# Side-chain swaps in an antibody Fv against a GNAT family acetyltransferase

The target was a GNAT family acetyltransferase from Bacillota.

Target sequence: MEIYEVEKRTAQLLTSLLDIWEGSVRATHHFLSDAEIDRIREYVPQALTGVKHLIVAKNDRGEPVAFMGTDLDEQGDPYPLLYMKLM

Starting Fv, numbered sequentially along each chain: VH: QVQLVQSGAEVKKPGSSVKVSCKASGGTSELYVVGWVRQAPGQGLEWVGSVLAEFRSTNYARKFQGRVTITADKSSNIAYMELTSLRFEDTAVYYCARNDLDDSEGSSGNNLHAFDVWGQGTTVTVSS VL: QSALTQPPSASGSPGQSVTISCTGTYNDIGNSDYVSWYQQHAGKVPKLMIFEVSKRPSGVPDRFSGSKSGNTASLTVSGLQAEDEADYYCSSGPRSTIPLVFGGGTKLTVL

Computed backbone of the complex, before any changes:
Amino acid sequence: MEIYEVEKRTAQLLTSLLDIWEGSVRATHHFLSDAEIDRIREYVPQALTGVKHLIVAKNDRGEPVAFMGTDLDEQGDPYPLLYMKLM
Amino acid sequence: QVQLVQSGAEVKKPGSSVKVSCKASGGTSELYVVGWVRQAPGQGLEWVGSVLAEFRSTNYARKFQGRVTITADKSSNIAYMELTSLRFEDTAVYYCARNDLDDSEGSSGNNLHAFDVWGQGTTVTVSS
Amino acid sequence: QSALTQPPSASGSPGQSVTISCTGTYNDIGNSDYVSWYQQHAGKVPKLMIFEVSKRPSGVPDRFSGSKSGNTASLTVSGLQAEDEADYYCSSGPRSTIPLVFGGGTKLTVL
Repeated sequence: MEIYEVEKRTAQLLTSLLDIWEGSVRATHHFLSDAEIDRIREYVPQALTGVKHLIVAKNDRGEPVAFMGTDLDEQGDPYPLLYMKLM
Repeated sequence: QVQLVQSGAEVKKPGSSVKVSCKASGGTSELYVVGWVRQAPGQGLEWVGSVLAEFRSTNYARKFQGRVTITADKSSNIAYMELTSLRFEDTAVYYCARNDLDDSEGSSGNNLHAFDVWGQGTTVTVSS
Repeated sequence: QSALTQPPSASGSPGQSVTISCTGTYNDIGNSDYVSWYQQHAGKVPKLMIFEVSKRPSGVPDRFSGSKSGNTASLTVSGLQAEDEADYYCSSGPRSTIPLVFGGGTKLTVL
């Protein structure tokens, strides 16, 4: 498993991360309806392009399996863009 | 180099809707945003919202949330901005814009709202 | 939503330098790498002059420079020329949940 910070955010990478996000949300956020998840999903790709730091974990096949986005200021204003991990 | 051509001027009554189109020609980026920026007469630039075209992922200014819908059709290279429940203060020139900066200009590739390409603008007039 | 404060006007004589300020919050300016500057001549569309605080697109002369200190971004136009007379807008973002915002604009007059 390799962990790295993304230098260039490509459409291929974002597609993989969106799939990880959706799979994780459906597995862990059962109180959200399909329609609510679909509404949030519309925003997630733009959120992933906009986070200050995007960190990705990939497996031995080079496939993304987890990610975390962060944007914390010096005053401790937390800005958690959510990480997601495949189960 | 990408070029953006917008639909023609519109005159609308209060309470109606307007849909402005923005057609791109050229450009090869897979990951790009089409932004919508308006300018009321004698006023400054105001962001309305944007769409990340590959994913049809939208982001709207809070002021317009619930009244604006921005869409993109990557196969035709046309984006749309629809604004509903029009008011007199919606009278403005509406621009579409996008980023087409390349790596040789030192772009990080992450600043998709640095708009170096602009449409010609579409005047929307809301009057009784 | 003019979250960024610019002076309404600025002026200079040909050959001089003028600096236009753009002040915002820490979230909008201090912690943002996505500061841009646009030039707009009367009746024309905006033109990107500076992106990512200090970078110039191709075709923008190096007498246009950008910088940031604290919560204030600055555009400096050196060697002022008549064609620099225009409105100038700063912008920042979007970044995560922070929206794209523009400054109110500065009318630059070349005396």

All structures and effects on binding were computed predictions, and none was checked by experiment.

## Round 1

Heavy-chain S57->P with light-chain Y34->F scored below the starting design. In CDR-H2, S57 had packed against target P45 and hydrogen-bonded to target E42 and Q46, whereas proline only rested against target Y43. Proline has neither a hydroxyl nor a backbone NH, which may explain the decline. The light-chain swap removed only a marginal contact with target T49.

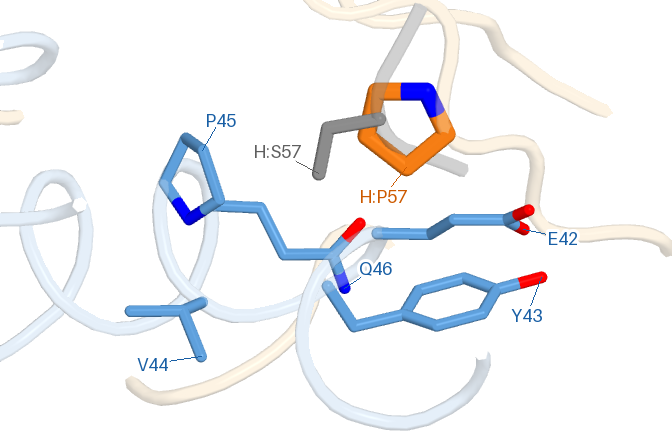
Heavy-chain S57->P beside target E42 through Q46, with the old side chain gray, the new one orange and target residues blue. In every panel, a dashed line is a polar contact in that particular model; the description keeps to bonds found in a majority of the models.

## Round 2

Heavy-chain F55->I and D103->S were expected to hurt binding severely. F55 had lain against target L14, T15, L18 and P45, a largely nonpolar helical patch, while D103 only grazed target K8. The variant could not be placed reliably on the target. Branched isoleucine may have fitted the patch poorly.

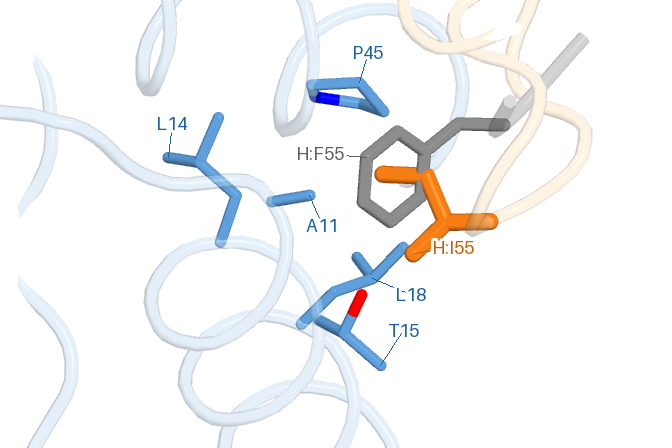
Heavy-chain F55->I near target A11, L14, T15, L18 and P45.

## Round 3

Heavy-chain S50->M and L52->F scored far below the running best, still the starting design. L52 had packed against target P45 and Q46, and S50 had brushed the same glutamine. No dependable binding arrangement emerged, possibly because the larger side chains crowded this helix.

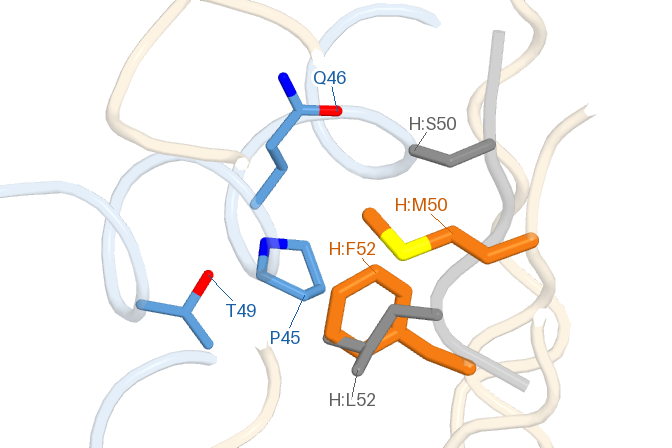
Heavy-chain L52->F and S50->M beside target P45, Q46 and T49.

## Round 4

Heavy-chain E30->D and E105->D were expected to help, and the variant became the running best. In CDR-H1, D30 settled against target A11, which E30 had scarcely touched. Heavy-chain position 105 made no lasting contact in either form. The shorter acid at position 30 may have fitted better, although neither swap was tested alone.

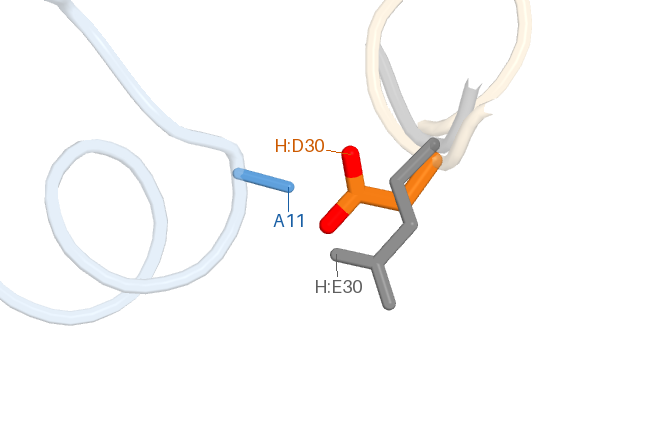
Heavy-chain E30->D next to target A11.

## Round 5

Heavy-chain F55->I with light-chain R95->V scored far below the running best. F55 had covered the patch around target L14, while R95 had packed against target K52 and formed a salt bridge with target D71. Valine cannot supply that charge pairing. As in round 2, the complex could not be modeled with confidence, adding to the suspicion against isoleucine.

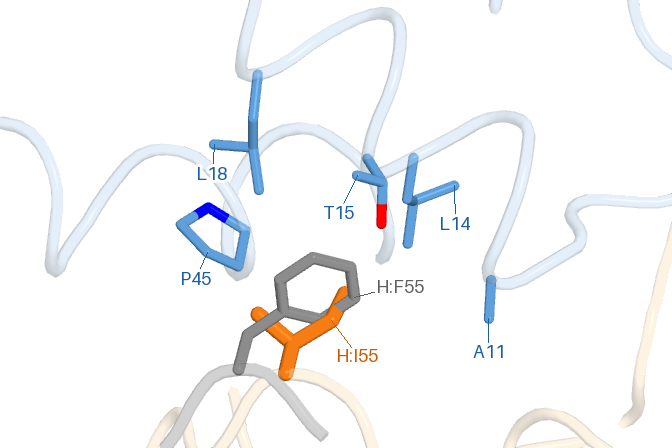
Heavy-chain F55->I among target A11, L14, T15, L18 and P45.

## Round 6

Heavy-chain L52->W and G109->E were expected to hurt greatly. L52 had contacted target P45, Q46 and T49, while G109 hardly reached target K8. The variant found no reliable placement. Together with round 3, this suggested that heavy-chain position 52 lacked room for an aromatic ring.

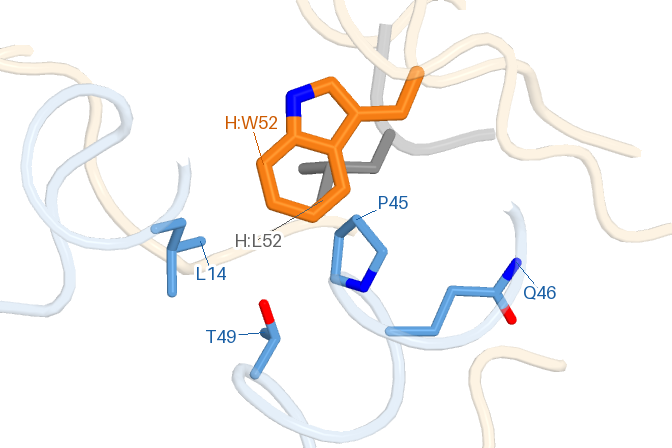
Heavy-chain L52->W near target L14, P45, Q46 and T49.

## Round 7

Heavy-chain A114->R with light-chain S96->G scored about level with the running best and was not kept. Neither A114 nor R114 held a steady contact. S96 had hydrogen-bonded to target D71 and the backbone of target G50; glycine bonded to the backbone of target A47 as the Fv shifted. New contacts from heavy-chain E54, S57 and N110 may have offset losses at light-chain Y26 and N31.

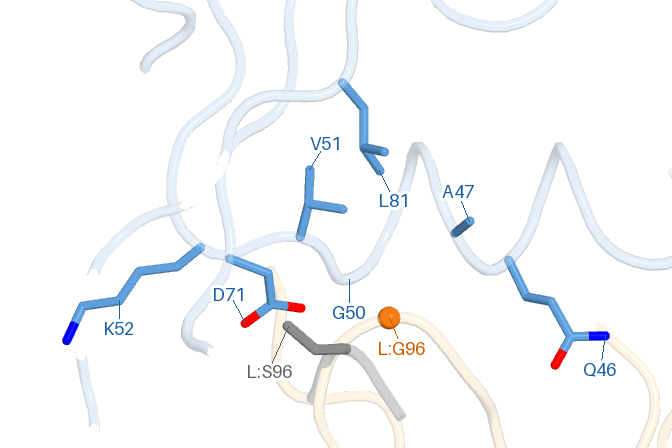
Light-chain S96->G with target residues including A47, G50 and D71.

## Round 8

Light-chain D33->S and S96->G were expected to hurt. S33 touched target K52 and hydrogen-bonded to target D71, but gave up the aspartate's salt bridge to that lysine. G96 kept the backbone bond to target G50, added one to target Y43 and lost the bond to D71. Because this glycine had been tolerated in round 7, the lost salt bridge seemed the likelier cause.

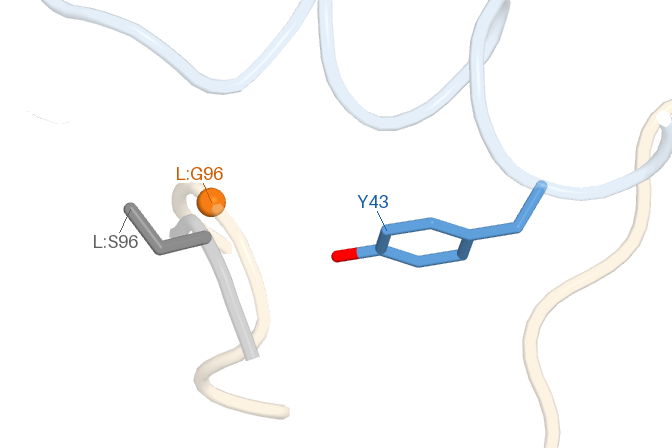
Light-chain S96->G near target Y43, with the old binder laid onto the new pose.

## Round 9

With heavy-chain D30->A and S108->T, the design scored below the running best. Alanine barely reached target A11, against which D30 had packed, and T108 lost faint contacts with target E7 and K8. Heavy-chain F55 also came away from target A11. Alanine may have been too short where glutamate had been too long.

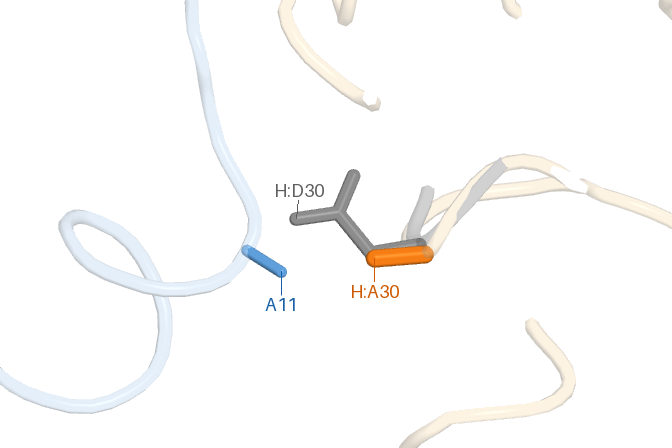
Heavy-chain D30->A next to target A11.

## Round 10

Heavy-chain E54->W and S57->W scored far below the running best. E54 had only skimmed target A11, but S57 had fitted against target P45 while hydrogen-bonding to target E42 and Q46. No trustworthy complex was obtained. Replacing that small polar residue with a bulky ring plausibly disrupted the fit, though either tryptophan could have contributed.

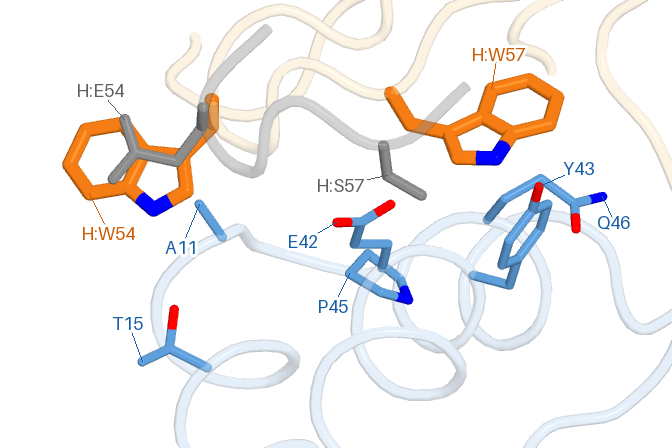
Heavy-chain S57->W and E54->W near target A11, T15, E42, Y43, P45 and Q46.

## Round 11

Heavy-chain L31->W with light-chain S96->H was expected to hurt substantially. L31 had nestled against target R9, T10, A11 and L14; tryptophan instead touched target T49 and bonded to the R9 backbone. H96 traded serine's bonds to target G50 and D71 for a backbone bond to target A47 and packing against G50, V51 and L81. These new contacts apparently did not compensate for those lost.

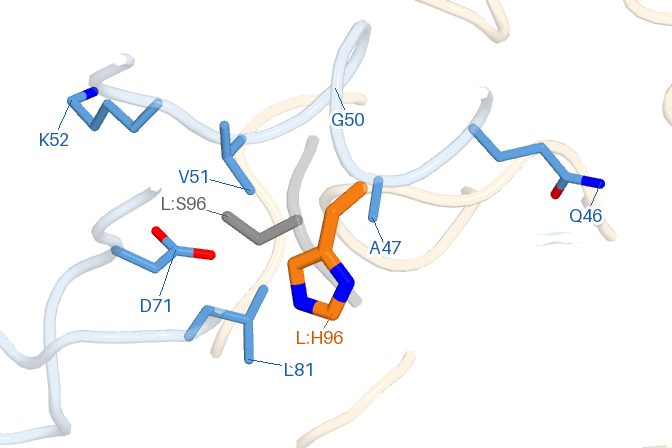
Light-chain S96->H with target residues including A47, G50, V51, D71 and L81.

## Round 12

Light-chain I29->L and P99->I scored above the running best and were carried forward. Neither position steadily contacted the target before or after, so any benefit was probably indirect, perhaps through loop shape. The Fv shifted, gaining hydrogen bonds from heavy-chain D30 to the target A11 backbone and from heavy-chain S57 to target Q46. Other contacts were lost, including that of heavy-chain F55 with target A11.

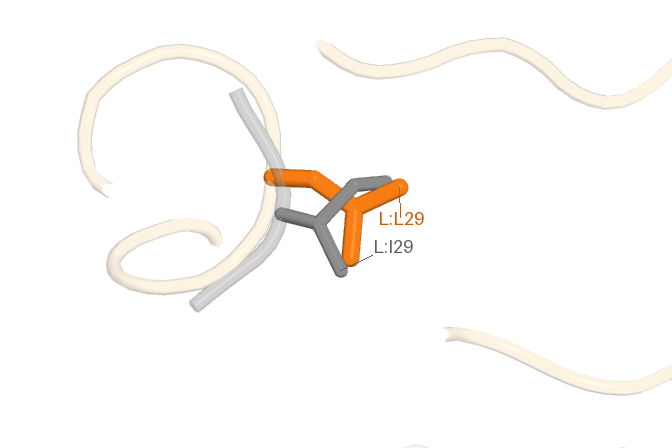
Light-chain I29->L, with the old binder laid onto the new pose and no target residue close enough to draw.

## Round 13

Heavy-chain N59->T and N110->Y were expected to make little difference and were not retained. T59 preserved the hydrogen bond to target Q46 but lost packing against target Y43. Y110 kept asparagine's contact with target R9, added packing against target T49 and bonded to both backbones. Hydrogen bonds lost at heavy-chain D30 and T58 may have helped cancel those gains.

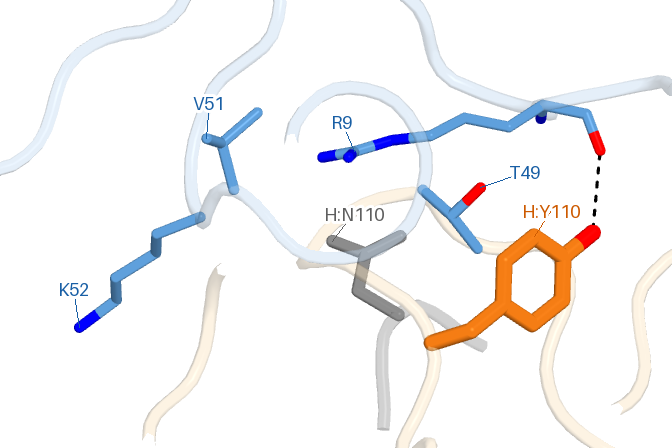
Heavy-chain N110->Y near target R9, T49, V51 and K52.

## Round 14

Heavy-chain F55->P and A114->R were expected to help, and both entered the running best. Proline kept contact with target L14 and P45, gave up T15 and L18, and reached A11. Nearby, heavy-chain S57 and T58 gained hydrogen bonds to target Q46 and E42, respectively, suggesting that the rigid ring favored a useful CDR-H2 shape. R114 made no steady contact, but an indirect contribution could not be excluded.

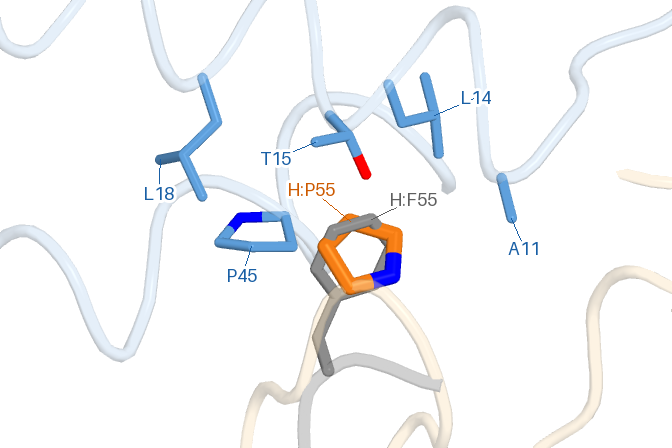
Heavy-chain F55->P beside target A11, L14, T15, L18 and P45.

## Round 15

Heavy-chain T58->P with light-chain I98->V scored far below the running best. T58 had hydrogen-bonded to target E42 through its side chain and to target E42 and Q46 through its backbone; proline merely packed against E42. V98 touched target Q46 and A47 but lacked isoleucine's backbone bond to Q46. Losing these polar contacts probably drove the drop.

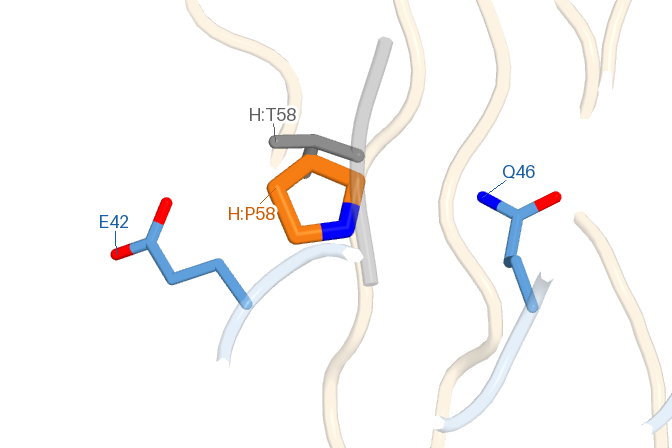
Heavy-chain T58->P beside target E42 and Q46.

## Round 16

Heavy-chain P55->A and R56->N were expected to hurt. Alanine retained target P45 but lost A11 and L14, and neutral asparagine gave up arginine's salt bridge with target E42. Heavy-chain T58 also lost its bonds to that glutamate. Reduced packing, a looser loop and the missing charge were all plausible causes.

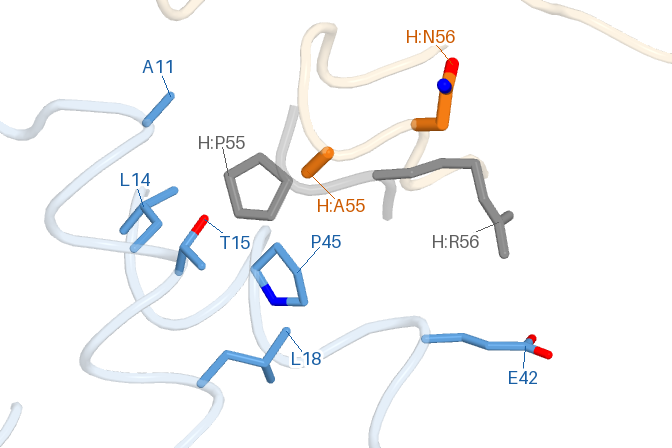
Heavy-chain P55->A and R56->N with target residues including A11, L14, E42 and P45.

## Round 17

Heavy-chain N110->E with light-chain I98->N scored far below the running best. N110 had packed against target G50 and bonded to the target V51 backbone, whereas glutamate made only a backbone bond to target R9. N98 still touched and hydrogen-bonded to target Q46. Heavy-chain D30 and L31 lost packing against target A11 and T10, respectively, suggesting a disturbance beyond the swapped positions.

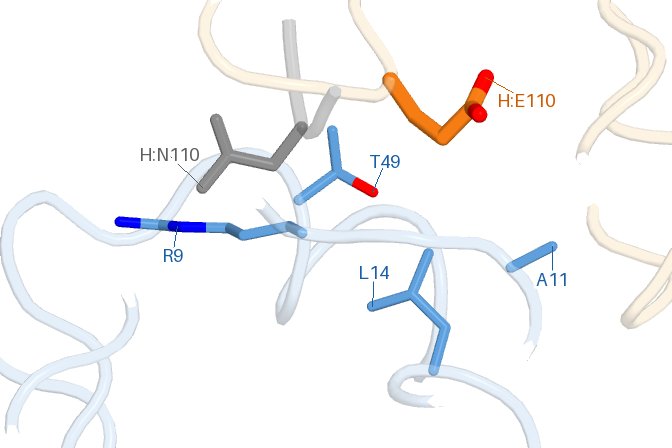
Heavy-chain N110->E near target R9, A11, L14 and T49, with the old binder laid onto the new pose.

## Final design

The best design came from round 14 and scored far above the start, with a confidently predicted interface. It carried heavy-chain E30->D, F55->P, E105->D and A114->R, and light-chain I29->L and P99->I.

Final sequence: VH: QVQLVQSGAEVKKPGSSVKVSCKASGGTSDLYVVGWVRQAPGQGLEWVGSVLAEPRSTNYARKFQGRVTITADKSSNIAYMELTSLRFEDTAVYYCARNDLDDSDGSSGNNLHRFDVWGQGTTVTVSS VL: QSALTQPPSASGSPGQSVTISCTGTYNDLGNSDYVSWYQQHAGKVPKLMIFEVSKRPSGVPDRFSGSKSGNTASLTVSGLQAEDEADYYCSSGPRSTIILVFGGGTKLTVL

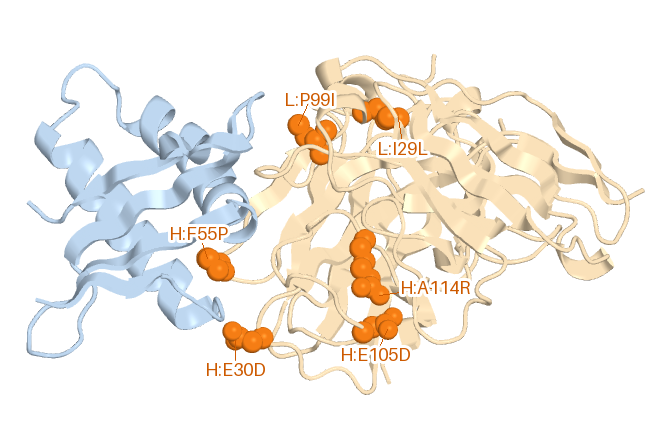
The final complex, with the target pale blue, the binder pale orange and side chains that differ from the start as orange spheres.

## What the predictions favored

The modeled interface centered on CDR-H2 against target E42, Y43, P45 and Q46. The predictions favored a positive charge at heavy-chain 56 and small hydrogen-bonding residues at 57 through 59, with light-chain I98 also engaging target Q46. Around target A11, L14 and P45, they favored heavy-chain leucines at 31 and 52, a short aspartate at 30 and proline at 55, where phenylalanine was also workable. Heavy-chain N110 and L112 covered target T49 through V51, and positively charged light-chain R95 paired with target D71.

The predictions argued against aromatic bulk at heavy-chain 31, 52 and 57, proline at 57 or 58, isoleucine or alanine at 55, and glutamate at 110. Variants whose swaps removed salt bridges also fared worse. Because swaps were always paired, these preferences remained inferences, but together they pointed to compact side chains that preserved the hydrogen bonds to target E42 and Q46.